Researcher: The binder covers a largely nonpolar surface of a universal stress protein from Myxococcales, spanning an exposed strand, nearby helices and the N-terminal loop.

Target: MSDAAHPEIFQRILVPVDFVDAGDDELEPGAQAVVVNDHRIVFTGPTLRAITMATALGRVTGATVRLVHSTPPLQTSTVYSGPVSLPSALIQEIHDRAKATSTEALQKIGPEFAEGVTLEFAVRPGQPLAVVLEEAERFRPDLIVMAASGRSRVARFFVGSTADRVIRQASCPVMVVPADGR

Starting minibinder, 71 residues: MEEERERERELVRSFLEAIRKVKEEFPGQEFFLYLQNDDPIVYININNDEEELAEFARLYFRRFGEEFRGR

Predicted structure:
């Protein structure tokens, strides 16, 4: 079996993807909505551009591209003198529905990006940063592509952002896709 | 033998090749790559010259070379 004279790179690309149930809100320019079981799920323009860049790069390199989305963890109330918990079965059902809804949203948006690339989805409960880093441990990406939260293209101008926090903890380069599309 | 240095050279070569292909696909566009290297974060424009890009790739390898040893 012949192999390259050097290791391949950018073969495993992780893309953090955020989307929200927007209800009846007006779409911002560049955003795209899908409907899943009466939920109107909105992908922002920058998120869609990150997916576009990652899959275009993946076609060039022959990569597997994995989209990862975090669903919010269920909260327990801290207002009462002790923890107020839901029954375990109900908590599990709520998590299962959120996962199913988010997975279907990814499956509805994904085909327009999937030509010529291996596209995978991961949906996990938890805080966004933790989910991204834990998925990186599972997937072992050699590139993370993510949308900028602001309009700056220079790292020092988005200190404290999710992108900044991912960059500081990732074990691979992070490509940040600018919000303005340039 | 210098297996570690050879792996580094292989990574740099692959990195430059991938960047060249990206630039062919997206002519004239700017993208920035970021890498944690203590404080501050290191970054580079993919349109910088190849010597600068190679330095970025070497930094990546030196910071995270463990990820390449099992291959």
């Amino acid at each position: 079996m012949s192999d390259a004279a050097h290791p391949e790179i950018f073969q495993r690309i992780l893309v953090p993807v955020d989307f929200v149930d927007a209800g009846d809100d007006e779409l911002e320019p560049g955003a795209q909505a899908v409907v899943v079981n009466d939920h109107r799920i909105v992908f922002t323009g920058p998120t869609l551009r990150a997916i576009t860049m990652a899959t275009a790069l993946g076609r060039v390199t022959g990569a597997t591209v994995r989209l990862v989305h975090s669903t919010p963890p269920l909260q327990t109330s801290t207002v009462y003198s002790g923890p107020v918990s839901l029954p375990s079965a109900l908590i599990q059902e709520i998590h299962d529905r959120a996962k199913a809804t988010s997975t279907e949203a990814l499956q509805k948006i994904g085909p327009e990006f999937a030509e010529g690339v291996t596209l995978e989805f991961a949906v996990r409960p938890g805080q966004p940063l933790a989910v991204v880093l834990e998925e990186a441990e599972r997937f072992r990406p050699d590139l993370i592509v993510m949308a900028a939260s602001g309009r700056s293209r220079v790292a020092r101008f988005f200190v404290g952002s999710t992108a900044d926090r991912v960059i500081r903890q990732a074990s691979c380069p992070v490509m940040v896709v600018p919000a303005d599309g340039r | 033998m210098e297996e570690e240095r050879e792996r580094e050279r292989e990574l740099v070569r692959s990195f430059l090749e991938a960047i060249r292909k990206v630039k062919e696909e997206f002519p004239g566009q700017e993208f920035f790559l970021y890498l944690q290297n203590d404080d501050p974060i290191v970054y580079i424009n993919i349109n910088n010259d190849e010597e600068e890009l190679a330095e970025f790739a070497r930094l990546y390898f030196r910071r995270f070379g463990e990820e390449f040893r099992g291959r």

Modeller: All structures and binding effects here are computed, not measured. The binder's first helix lies over target I9, F10, L57 and V60, its first strand pairs with target V174 and V176, and its second helix meets target P173.

Researcher: The start is our working design, and each round's substitutions are made in the best binder so far. How do F15→L, F32→L and Y60→F change affinity?

Modeller: They are predicted to lower it sharply, so the start stays. In the first helix, L15 still touches target I9 and F10. On the strand, L32 trades target R153 for F157, while F60 in the second helix loses target I9. Thinner nonpolar packing may contribute, but no substitution is isolated.

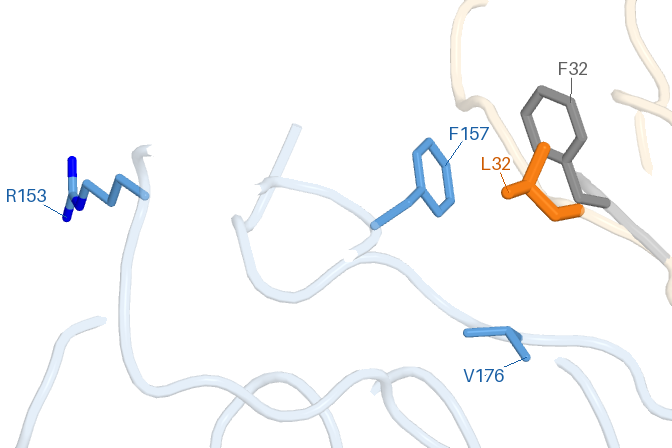
F32→L beside target R153, F157 and V176, with the old side chain gray, the new orange and target residues blue. In every panel, a dashed line is a polar contact in that particular model; a bond that most other predictions lack is treated as absent in the text.

Researcher: Do E10→I, L35→D and I41→H make the association less stable?

Modeller: Yes, in the prediction, so they are dropped. I10 loses the contact with target P7, and loop residue H41 gains a hydrogen bond to target D164. D35 gives up leucine's packing on target P173, and a charge may suit that nonpolar spot poorly.

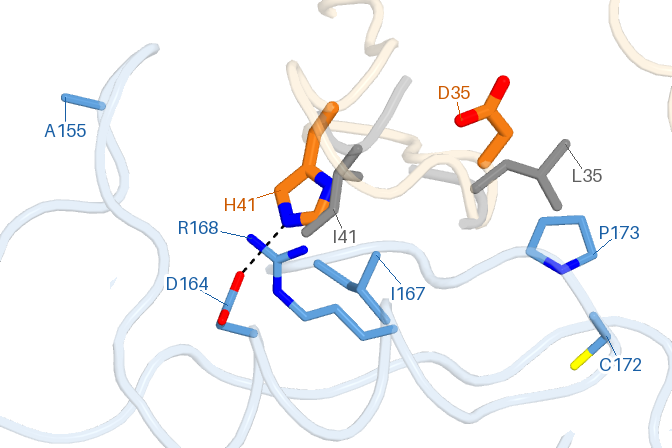
I41→H and L35→D near target D164, I167, R168 and P173.

Researcher: What happens to binding with F15→S and V22→A?

Modeller: Predicted binding weakens, and neither is kept. A22 touches target M53 and A56 as well as L57, but S15 loses target F10. A small polar serine probably cannot cover that patch as phenylalanine does.

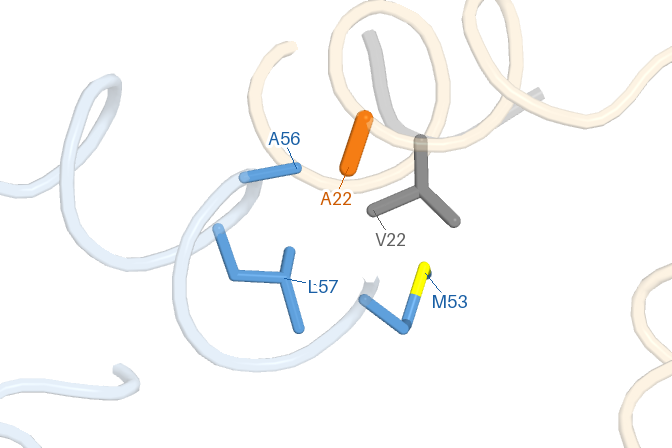
V22→A by target M53, A56 and L57, with the old binder overlaid on the new pose.

Researcher: Is the binder worse than the working design after E10→G, L33→H and Y60→H?

Modeller: Yes, it is expected to bind worse, so we keep the start. G10 loses target P7, and glycine tends to loosen helices. H33 adds target F10 and P173 to its M175 contact, while H60 swaps target I9 for F10. Both bring polar rings to a greasy surface, which may be costly.

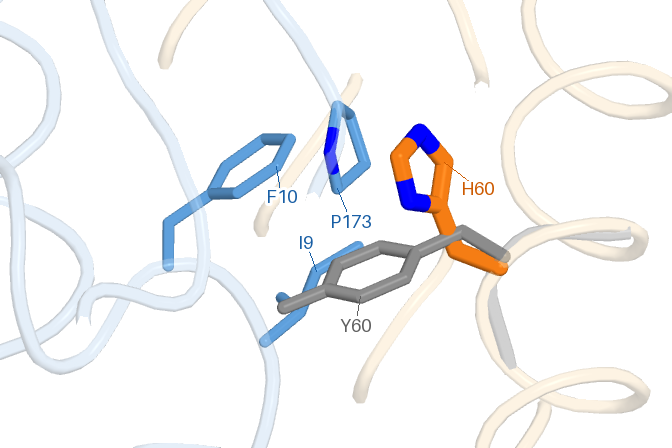
Y60→H by target I9, F10 and P173, with the old binder overlaid on the new pose.

Researcher: How do R13→D, F56→I and Y60→F affect affinity?

Modeller: They probably lower it and are set aside. Helix positions 13 and 56 have no lasting target contact before or after. F60 again keeps target P173 and loses I9, though changes within the binder could matter as much.

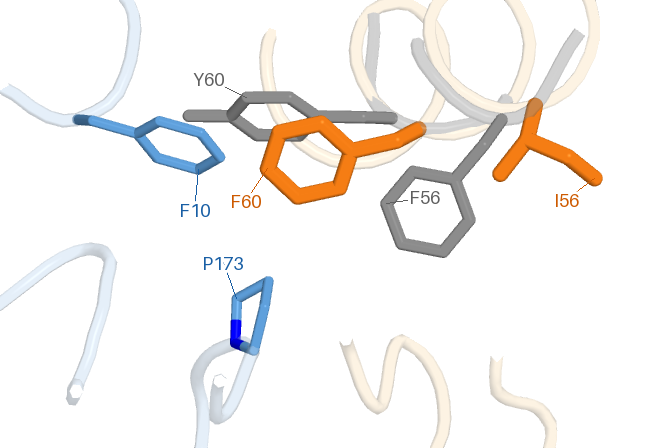
Y60→F and F56→I near target F10 and P173, with the old binder overlaid on the new pose.

Researcher: Do R13→A and Y43→F destabilize the complex?

Modeller: No, computed stability is about the same, and the start stays. Position 13 remains off the target, and either ring at 43, on the second strand, only grazes target V154. The hydroxyl seems dispensable.

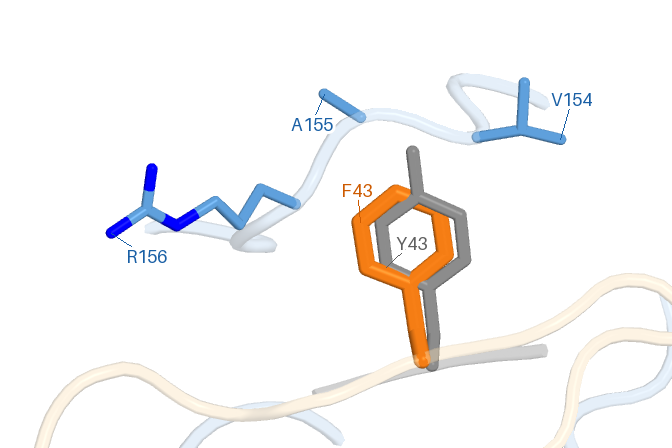
Y43→F near target V154, A155 and R156.

Researcher: What if we go with E30→W, F32→Y and Y60→K?

Modeller: Modelled binding gets weaker, so none is retained. Loop residue W30 settles against target R182, and Y32 shifts from target R153 to A155. K60 keeps target P173 but loses I9, bringing a charge near nonpolar residues, which is one possible cost.

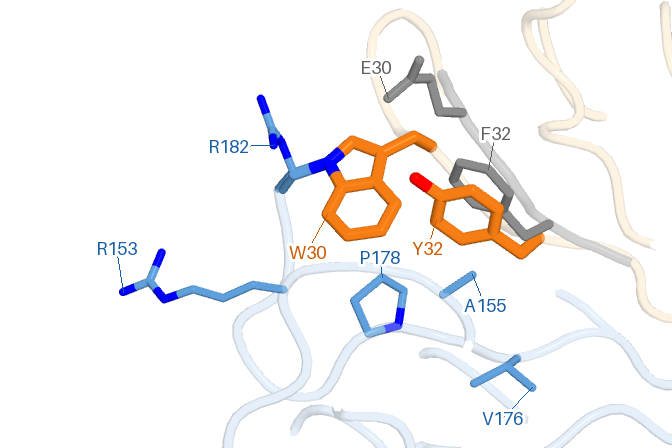
F32→Y and E30→W among target R153, A155, V176, P178 and R182.

Researcher: Do S14→R and Q29→E leave us with a worse binder?

Modeller: No, it is predicted to bind better, and this becomes the working design. In the first helix, serine only brushes the target's N-terminal loop, whereas the longer R14 rests against target H6. Loop residue E29 loses a faint contact with target R182. Arginine's reach may help, but the pair shares the credit.

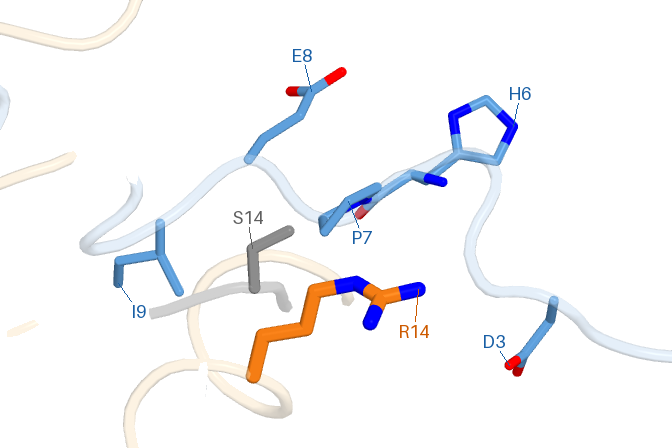
S14→R beside target H6, P7, E8 and I9.

Researcher: How does affinity respond to Q36→Y, Y43→E and Y60→T?

Modeller: It probably rises, and all three carry forward. Loop residue Y36 contacts target I167 as well as R168, and binder D39 gains a salt bridge to that arginine. E43 lets go of target A155. T60 keeps target P173, which binder F56 now also reaches, perhaps because threonine leaves room.

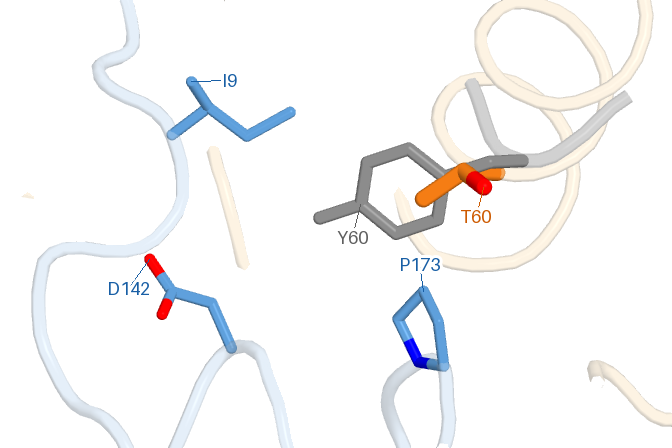
Y60→T near target I9, D142 and P173.

Researcher: Is the association less stable with E29→R and F64→M?

Modeller: Yes, much less stable in the model, so both are dropped. R29 hydrogen-bonds to the backbone of target G181. In the second helix, F64 covers target S171, C172 and P173, whereas M64 only skims target D142. Binder D39 also loses its salt bridge. A flexible chain probably replaces that broad ring poorly.

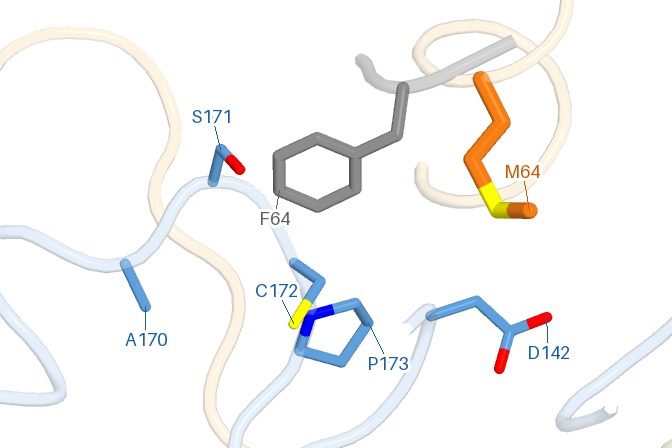
F64→M near target D142, S171, C172 and P173.

Researcher: What becomes of binding with F15→A, K21→I and F32→Y?

Modeller: It is predicted to weaken greatly, and the working design stands. I21 touches target V60 as lysine does, and Y32 adds target V154 and A155. A15, like serine earlier, loses target F10, again suggesting that this site needs bulk.

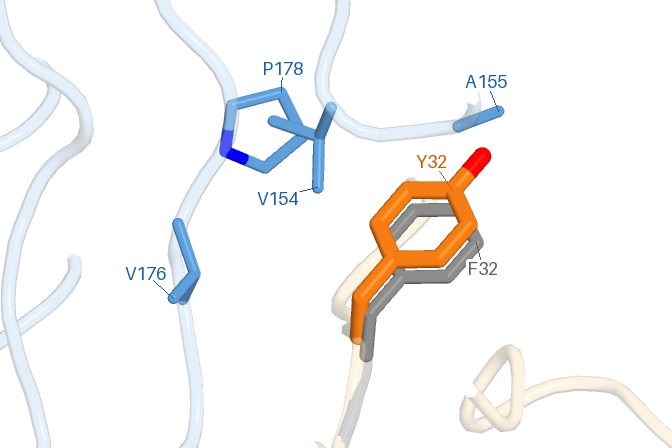
F32→Y among target V154, A155, V176 and P178.

Researcher: Is the binder worse after E25→I and F26→Q?

Modeller: Yes, by prediction, so neither stays. Position 25 makes only glancing contact either way. Just past the first helix, F26 spans target T52, M53 and A56, while Q26 holds only M53. A polar amide likely covers this helix face less well.

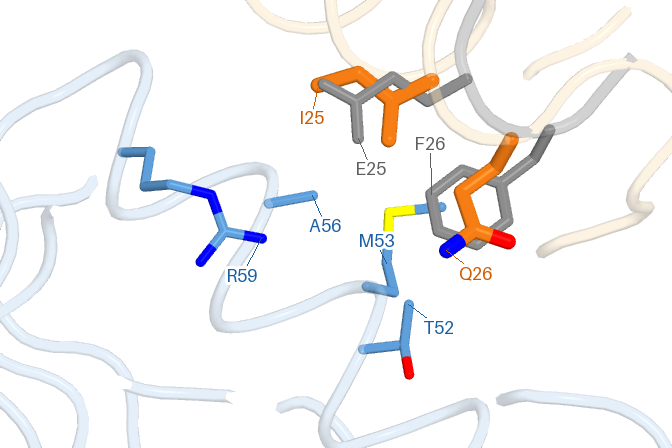
F26→Q and E25→I by target T52, M53, A56 and R59.

Researcher: How do L35→Y and F68→Y alter affinity?

Modeller: They probably leave it unchanged and are not adopted. Position 35 now sits only loosely against the target with either residue. In the second helix, Y68 adds a hydrogen bond to the backbone of target D142, which may merely replace one to water.

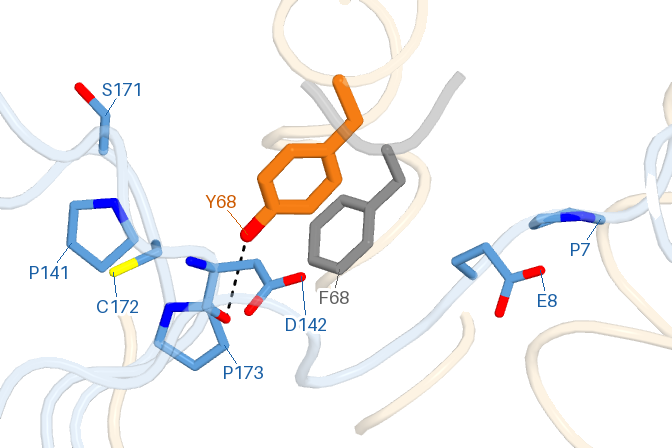
F68→Y near target E8, P141, D142 and C172.

Researcher: Do L11→N and R62→E make the complex less stable?

Modeller: No, it is computed to be more stable, giving a new working design. In the first helix, L11 rests on target I9, whereas N11 hydrogen-bonds to target E8. Binder I19 and F61 pick up target F10 and I9, so those stay covered. Position 62 has no lasting target contact, though its charge reversal could contribute.

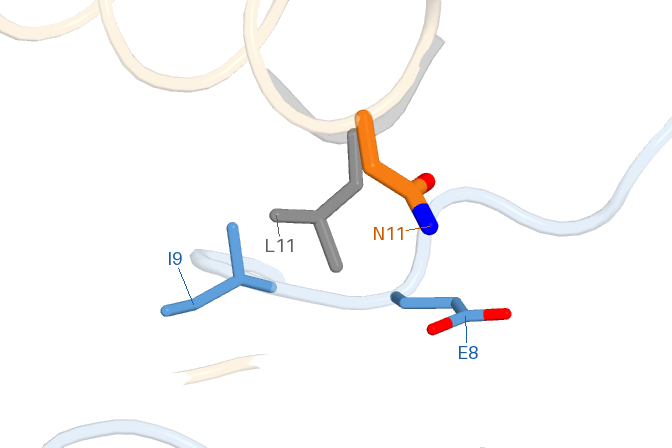
L11→N beside target E8 and I9.

Researcher: What happens with E30→D and R71→M?

Modeller: Predicted binding is roughly unchanged, so the working design stays. Position 30 remains peripheral. At the binder's end, M71 removes a positive charge next to target R140 and touches target R12 too, but the repulsion may be mild at such an edge.

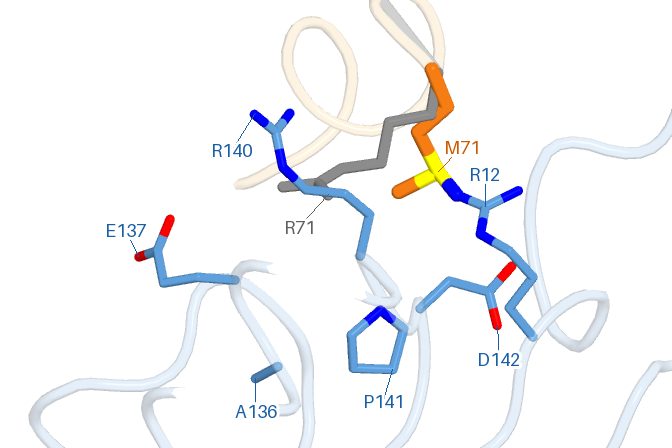
R71→M near target R12, R140 and D142.

Researcher: Do F15→A, L33→I and F68→Y make a worse binder?

Modeller: Yes, a far worse one in the prediction, and they are discarded. I33 keeps target M175, but A15 again loses target F10. Y68 regains its bond to target D142 while giving up phenylalanine's contacts with target E8, I9 and C172. Two neighboring losses around the target's N-terminal loop may add up.

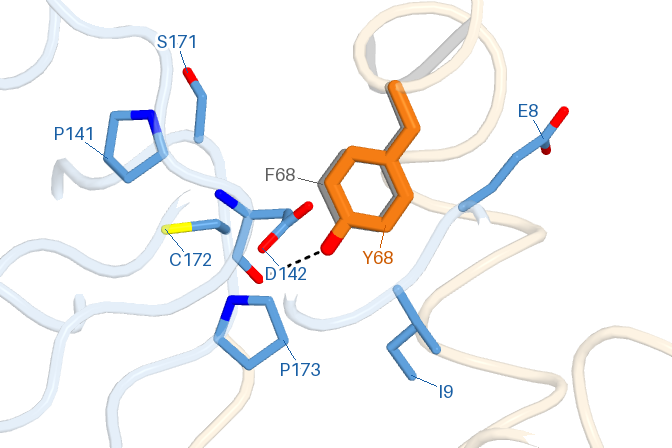
F68→Y among target E8, I9, D142 and C172.

Researcher: How do Y34→K and Y36→D change affinity?

Modeller: It probably stays about level, and they are not carried forward. K34 preserves the backbone bond to target V174 and the packing on I167 and V176, perhaps through its long carbon chain. D36 still meets target I167 and R168, whose charge it complements.

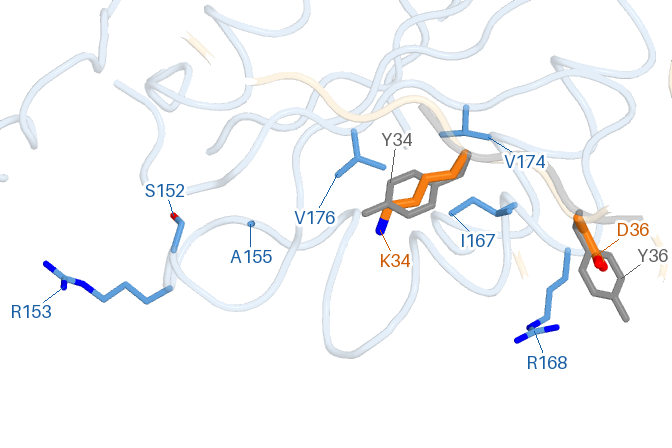
Y34→K and Y36→D by target I167, R168, V174 and V176.

Researcher: Is the association less stable after Y34→L and P40→L?

Modeller: Yes, it is predicted to be far less stable, so both are dropped. L34 retains tyrosine's partners, and loop position 40 stays off the target, so local contacts do not explain it. Farther away, binder N11 and I19 lose target E8 and F10. Removing proline might reshape the loop and shift the binder.

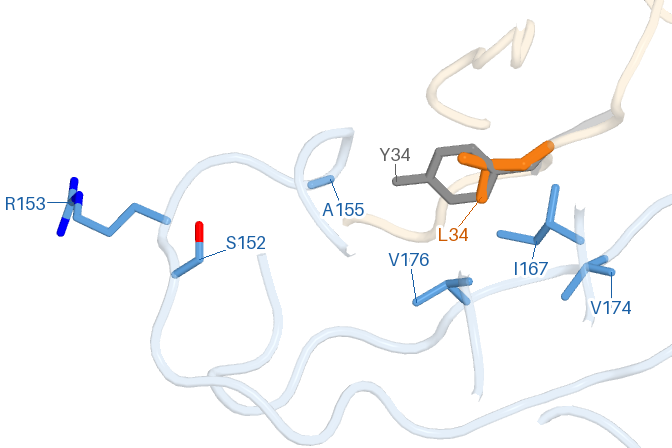
Y34→L near target I167, V174 and V176.

Researcher: Which design comes out best?

Modeller: The one carrying L11→N, S14→R, Q29→E, Q36→Y, Y43→E, Y60→T and R62→E. It is predicted to bind far better than the start, with a confidently modelled interface.

Final sequence: MEEERERERENVRRFLEAIRKVKEEFPGEEFFLYLYNDDPIVEININNDEEELAEFARLTFERFGEEFRGR

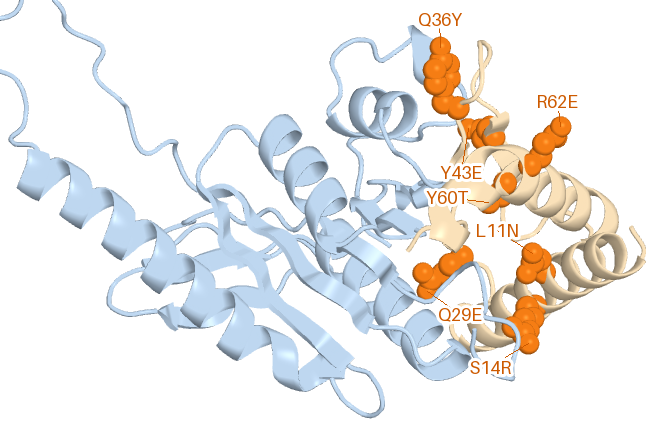
The final complex, with the target pale blue, the binder pale orange and side chains that differ from the start as orange spheres.

Researcher: So what does this target want from a binder?

Modeller: The predictions favor a paired strand flanked by nonpolar packing, though grouped substitutions make each position's role an inference. Binder positions 32 and 34 supply backbone bonds to target V176 and V174, while F31 and L33 cover target M175. Phenylalanine suits binder 15 against target I9 and F10, 26 against target T52, M53 and A56, and 64 against target S171 to P173. Every round replacing one of those three, or F32, lowers predicted binding. Small threonine is accommodated at 60, and 34 and 36 can accept charges.

Around the rim, the predictions favor polar partners: binder N11 for target E8, R14 along the N-terminal loop, and E25, E29 and D39 for target R59, R49 and R168. Avoid shrinking the aromatic anchors, putting polar groups into the nonpolar center, or trading broad packing for a lone hydrogen bond, and be wary of replacing binder P40.